The target is the tRNA ligase kinase domain-containing protein from Trypanosoma cruzi.

Target sequence: MHYEPSGDDAVTSDPDAVVCVGPQGCGKSTFCRTLYALLRQAGLSPCWINQDEAGGGRHFLGAIRRAQRGGHTHLIIDKMNLDEAARDGYADLGLRALTVVWSHPDGTDALVDICFDRVRRRGSAHRTFKADRGEGRRVRQTLLGCATRCRPPTEAPLVEVGVADDTATIARRVWAELSARGLTDIPEI

Starting minibinder sequence: NEFEDFSEEDKEEFLKFVKEHGLDPNNPDDHEKIFDVAENDGSDETMLTFGRILQVYKEQVEKAQQ

All structures and binding effects here are computed rather than measured, and they may be mistaken.

## Mutant 1

Is the E32D/R52Q mutant of the binder worth pursuing? Yes, it is predicted to bind better than the starting design.

On binder helix 2, D32 keeps the salt bridge to target R149. On helix 3, Q52 keeps the hydrogen bond to the target's T128 backbone and still lies against R138 and V139. Removing a positive charge beside target R138 plausibly helps, though neither swap is tested alone. This mutant becomes the template, the best design so far, on which further swaps are made.

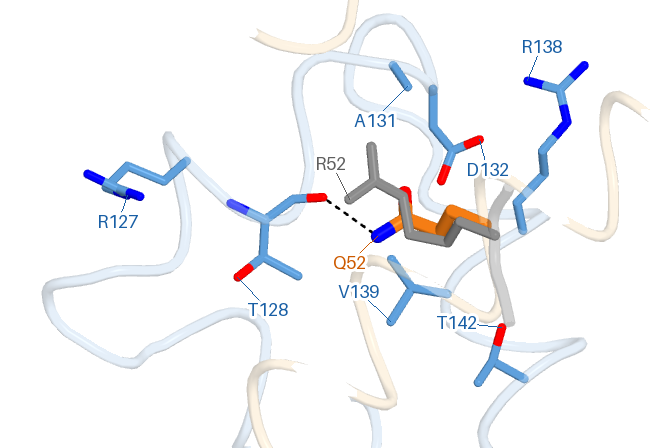
R52Q near target T128, R138 and V139, with the old side chain gray, the new one orange and target residues blue. These views use one predicted model apiece and draw its polar contacts as dashes; the discussion ignores those that don't recur across predictions.

## Mutant 2

Could you tell me whether N40H/D41H/E45A/Q55F improves affinity? No, predicted affinity drops sharply.

In the template, the binder's N40 and D41 make backbone hydrogen bonds to target Q51, and N40 also to K79. Binder E45 only grazes the target, while Q55 rests on target R138 and Q141. The mutant cannot be placed reliably, so there are no new contacts to show which swap is responsible. The template stays.

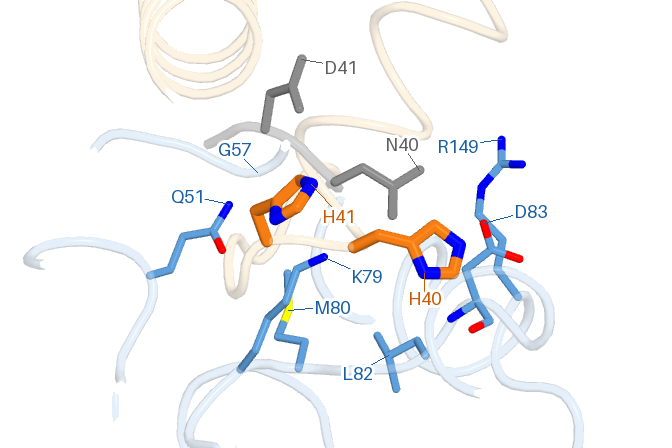
N40H and D41H, laid onto the template's pose, near target Q51, G57 and K79.

## Mutant 3

Does D44H/L48F confer improved recognition of the target? No, modelled recognition is far worse.

Both swaps lie on binder helix 3. H44 gains hydrogen bonds to target Q51 and D52 but gives up the aspartate's salt bridge to target K28. F48 meets the same target residues as leucine, including V119 and L143, and adds V139. The lost charge pair or crowding by the larger ring may outweigh these gains. Neither swap is kept.

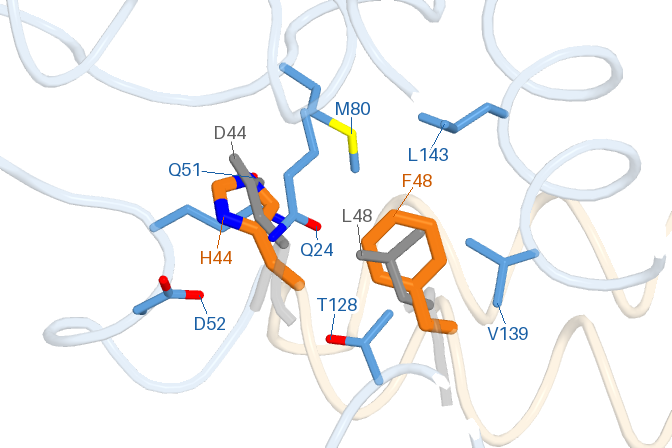
L48F and D44H among target Q24, Q51, D52, V139 and L143.

## Mutant 4

What is the expected affinity change for E2P/G42A/E45D/Q52M? None to speak of.

The binder loses the salt bridge from E2 to target R138 and the backbone hydrogen bond from G42 to target Q51, while its position 45 has little contact to lose. M52 trades the hydrogen bond to target T128 for nonpolar contact. Either these polar links matter little here or the methionine compensates. The template is unchanged.

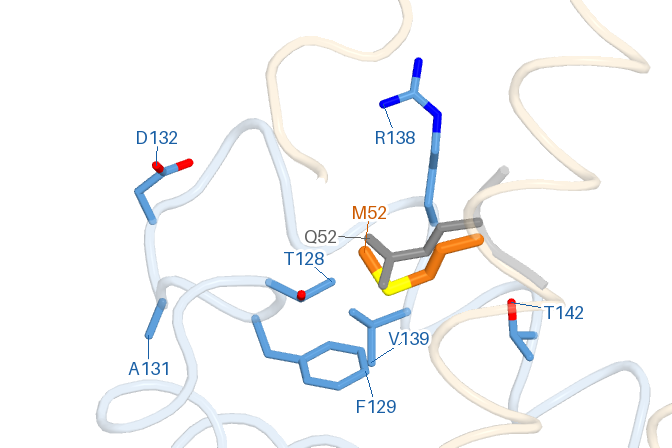
Q52M beside target T128, R138 and V139.

## Mutant 5

What impact does F35M/D41S have on binding strength? Predicted strength is essentially unaffected.

The binder's F35 ring, on helix 2, covers target T142, G145, C146 and R149, whereas M35 holds only R149. S41 loses the backbone hydrogen bond to target Q51, and binder D44 loses its bridge to target K28. The contacts do not explain why this costs so little, but they suggest that losing that bridge is not enough to account for mutant 3. The template stands.

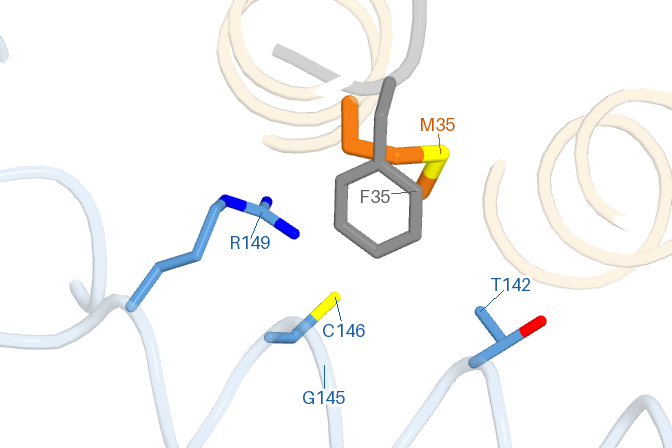
F35M beside target T142, G145, C146 and R149.

## Mutant 6

Is E39I/D41E worth pursuing for binding? Yes, it is expected to bind better.

On binder helix 2, E39 leans only on target L82, whereas I39 reaches M80, L82, C146 and R149. A branched hydrocarbon probably suits this largely nonpolar patch better than a carboxylate, which is costly to strip of water. Binder position 41 shifts its backbone hydrogen bond from target Q51 to G57. Both swaps enter the template.

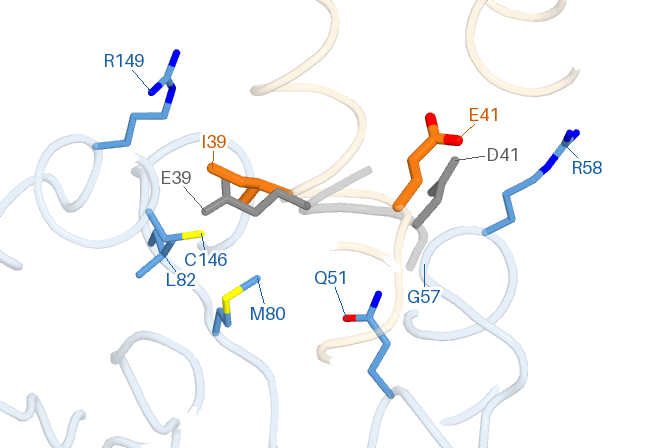
E39I and D41E near target Q51, G57, M80, L82 and C146.

## Mutant 7

Would you say N40H/E41D improves affinity? No, computed affinity is steady.

At the end of binder helix 2, H40 keeps the backbone bond to target K79, adds a hydrogen bond to D83 and touches A85 and A86. Binder D41 regains its backbone bond to target Q51. The extra contacts bring no net benefit, and the template stays. That position 41 can revert hints that I39 drove the previous gain, although H40 could be masking a loss.

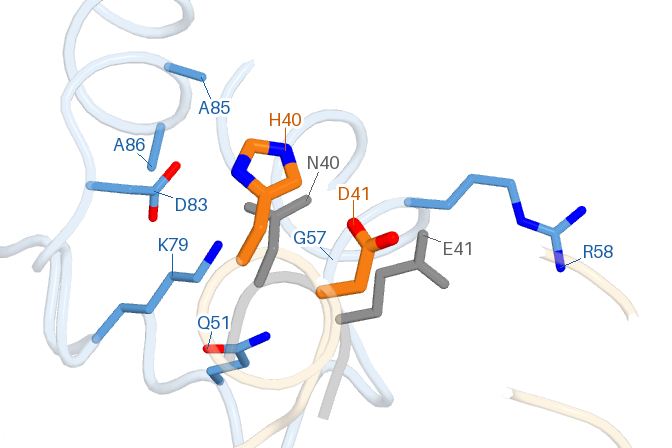
N40H and E41D near target Q51, G57, K79 and D83.

## Mutant 8

Does F6D/G51I improve recognition of the target? No, predicted recognition worsens greatly.

In the template, the binder's loop residue F6 lies against target K130 and A131, and G51 on helix 3 just brushes target T142. The mutant has no dependable bound arrangement. Aspartate removes the loop's aromatic surface, and isoleucine may not fit where glycine sits, so either could be at fault. Both are dropped.

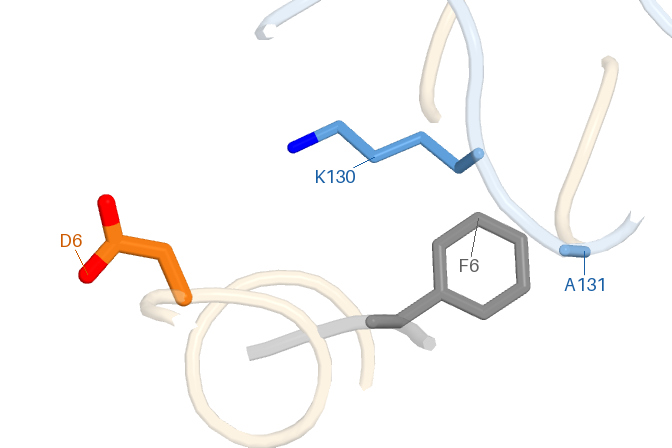
F6D, laid onto the template's pose, beside target K130 and A131.

## Mutant 9

What affinity change is expected for F35D/G51N? A large decrease.

Binder F35 and G51 both approach target T142, with the ring extending over G145, C146 and R149. Again the mutant's placement is uncertain. A short charged side chain is probably a poor substitute for that ring, and another setback involving binder G51 raises the suspicion that it has little spare room. The template is retained.

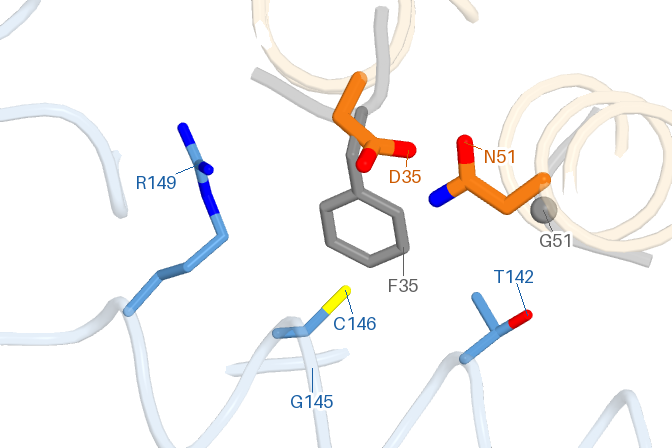
F35D and G51N near target T142, G145, C146 and R149.

## Mutant 10

How does D5W/Q55H affect binding strength? Modelled strength stays about the same.

In the binder's opening loop, W5 still touches target A131 and R133 but cannot form the aspartate's salt bridge to R133. Binder H55 meets target R138 and Q141 just as glutamine does. The tryptophan's broad surface may offset the lost charge pair. Neither swap is carried forward.

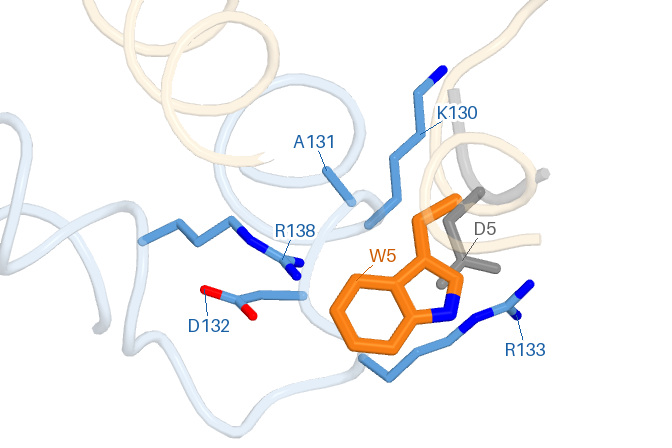
D5W beside target A131 and R133.

## Mutant 11

Is D10N/D44P/Q52I/Q55L worth pursuing? No, it is predicted to bind far worse.

Binder positions 10 and 44 lose their salt bridges to target K130 and K28, respectively. I52 cannot hydrogen-bond to the target backbone at T128 and K130 as glutamine does, while L55 keeps its neighbors. Proline also removes a backbone NH at the start of binder helix 3, and the bond to target D52 disappears. These polar losses may add up. The template stays.

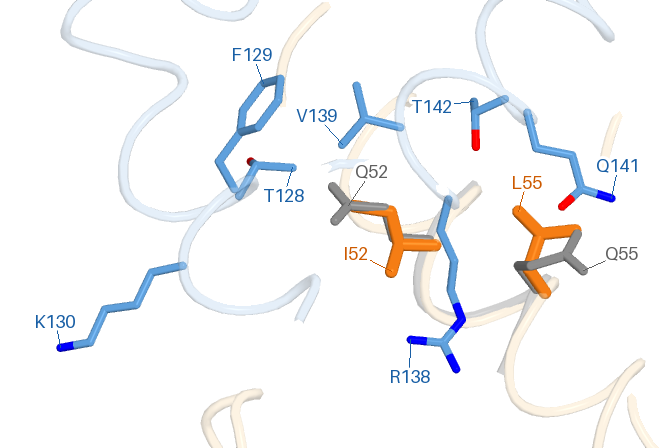
Q52I and Q55L near target T128, K130, R138 and Q141.

## Mutant 12

Can you tell me whether E41H/Q52I/Q55F/Q60E raises affinity? No, predicted affinity holds level.

Binder H41 keeps the main-chain bond to target G57, F55 takes over the contact with target R138 and Q141, and E60 makes no lasting contact. I52 again exchanges hydrogen bonds for nonpolar contact. Its being tolerated here points toward the other swaps, or their combination, as the trouble in mutant 11. The template is unchanged.

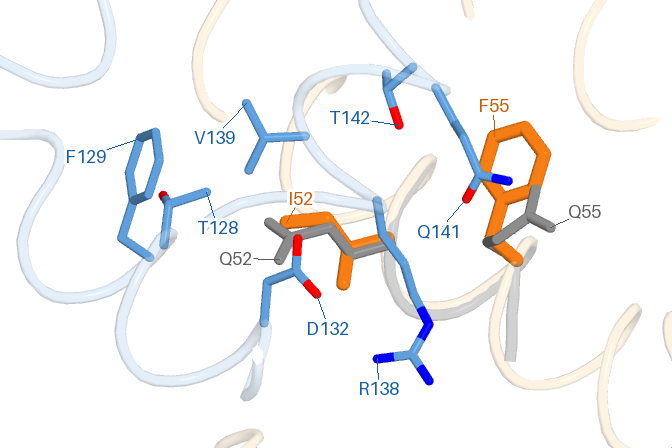
Q52I and Q55F near target T128, D132, R138 and Q141.

## Mutant 13

Does H31W/T49I/Q55F/V56A confer better recognition? Yes, computed recognition improves.

On binder helix 3, I49 settles against target R127, which threonine only skims. F55 lies on target R138 and Q141, and the smaller A56 largely withdraws from R138, while binder E2 and F6 gain contact with that arginine. Aromatic rings pair well with arginine's flat, charged group, which may contribute. W31 has no stable target contact, and no single swap can be credited. All four join the template.

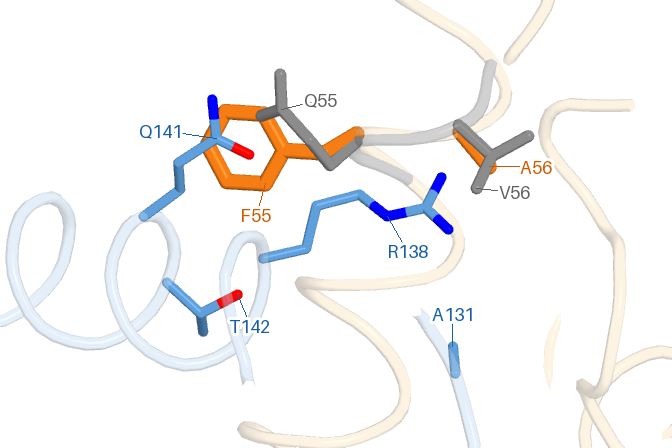
Q55F and V56A beside target R138 and Q141.

## Mutant 14

What is the expected affinity change for Q52M/F55H? A decrease.

Binder M52 touches more of the target but loses the hydrogen bond to the target's T128 backbone. H55 offers target R138 a smaller, more polar ring, and binder F6 leaves that arginine. Both M52 and H55 appear in earlier neutral mutants, so the cost may lie in undoing this template's arrangement around R138. Neither is adopted.

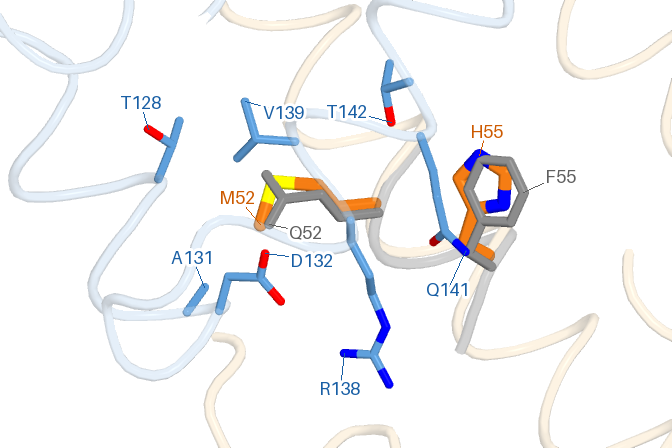
Q52M and F55H near target T128, R138, V139 and Q141.

## Mutant 15

What does F35Y/E59K do to binding strength? Predicted strength decreases.

Binder Y35 keeps the ring's contacts and adds hydrogen bonds to the target backbone at T142 and C146. K59, on binder helix 3, loses the glutamate's salt bridges to target R137 and R138. Reversing a charge beside these arginines is the likelier cause, though burying the tyrosine hydroxyl could also cost something. The template stands.

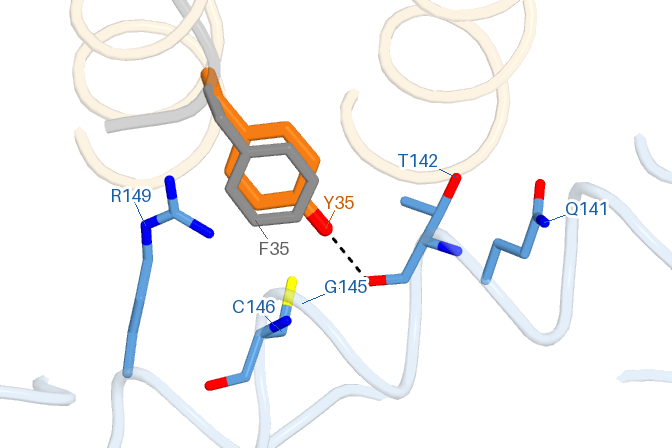
F35Y beside target T142, G145, C146 and R149.

## Mutant 16

Is E41H/E45D worth pursuing? Not for binding, which is predicted to be about unchanged.

Binder H41 loses the backbone bond to target Q51 but keeps the one to G57, a link that needs no particular side chain. Binder D45 exchanges a salt bridge to target R127 for contact with T128. Both positions seem fairly tolerant, and the template stays.

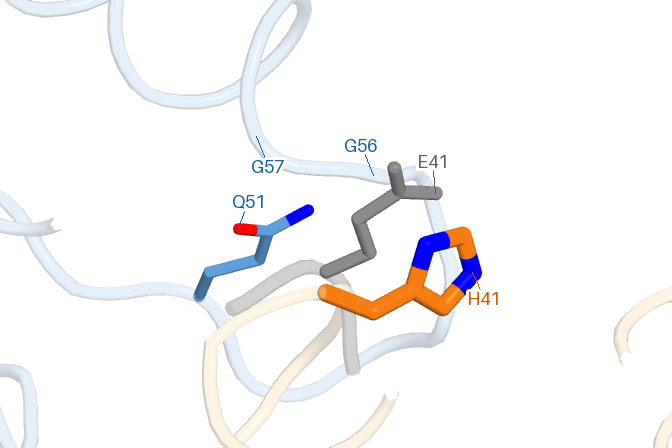
E41H near target Q51, G56 and G57.

## Mutant 17

Does F6Y/F35H confer improved recognition? No, modelled recognition is much worse.

Binder Y6 keeps its contacts and adds a hydrogen bond to target R138. H35 still meets target G145, C146 and R149 but no longer reaches T142, and binder E13 loses its bridge to target R127. A polar ring may suit position 35 poorly, although these modest contact changes do not fully explain so large a drop. Both swaps are discarded.

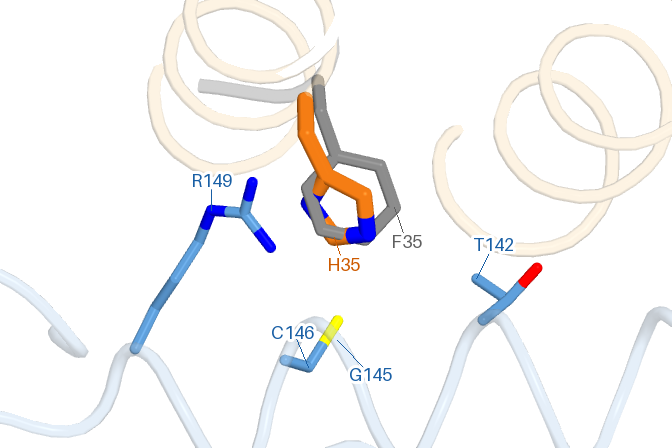
F35H beside target T142, G145, C146 and R149.

## The resulting design

The best design is mutant 13, which carries E32D/R52Q, E39I/D41E and H31W/T49I/Q55F/V56A. It is predicted to bind far better than the start, and its interface is modelled with confidence.

Final sequence: NEFEDFSEEDKEEFLKFVKEHGLDPNNPDDWDKIFDVAINEGSDETMLIFGQILFAYKEQVEKAQQ

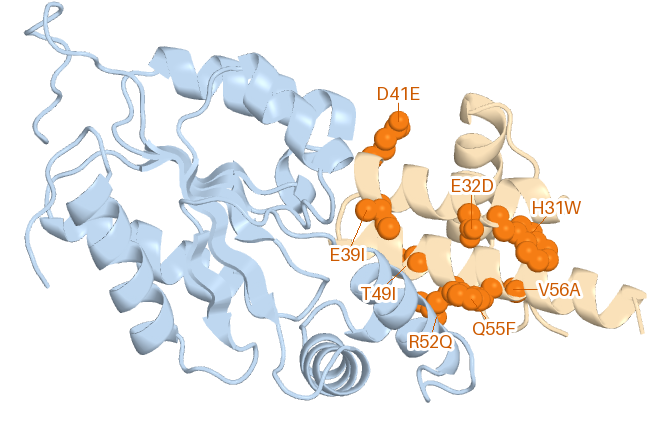
The whole final complex, with the target pale blue, the binder pale orange and side chains that differ from the start as orange spheres.

## What the target wants from a binder

The predictions favor a nonpolar center on binder helices 2 and 3. Binder F35 covers the target helix from T142 to R149, I39 and M47 meet target M80 and C146, and L48 sits against target V119 and L143. Beside this center, they favor a neutral glutamine at binder position 52, bonded to the target's T128 backbone, with I49 against target R127 and the rings of F6 and F55 against target R138.

Around the edge, they favor acidic residues facing the target's positive charges. Binder D32 and D36 pair with target R149, binder D10, E13 and E45 with target R127, binder D44 with target K28, and binder E59 with target R137 and R138. Binder positions 40 to 42 bond mainly through the backbone and accept several side chains.

The predictions disfavor designs with a polar residue at binder position 35, a larger residue in place of G51, histidine or proline at 44, or lysine at 59. Replacing binder F6 or enlarging L48 also calls for caution. Each of these warnings comes from swaps made in combination, so each is an inference. Added hydrogen bonds alone are a poor guide, since several mutants gain them with no rise in predicted affinity.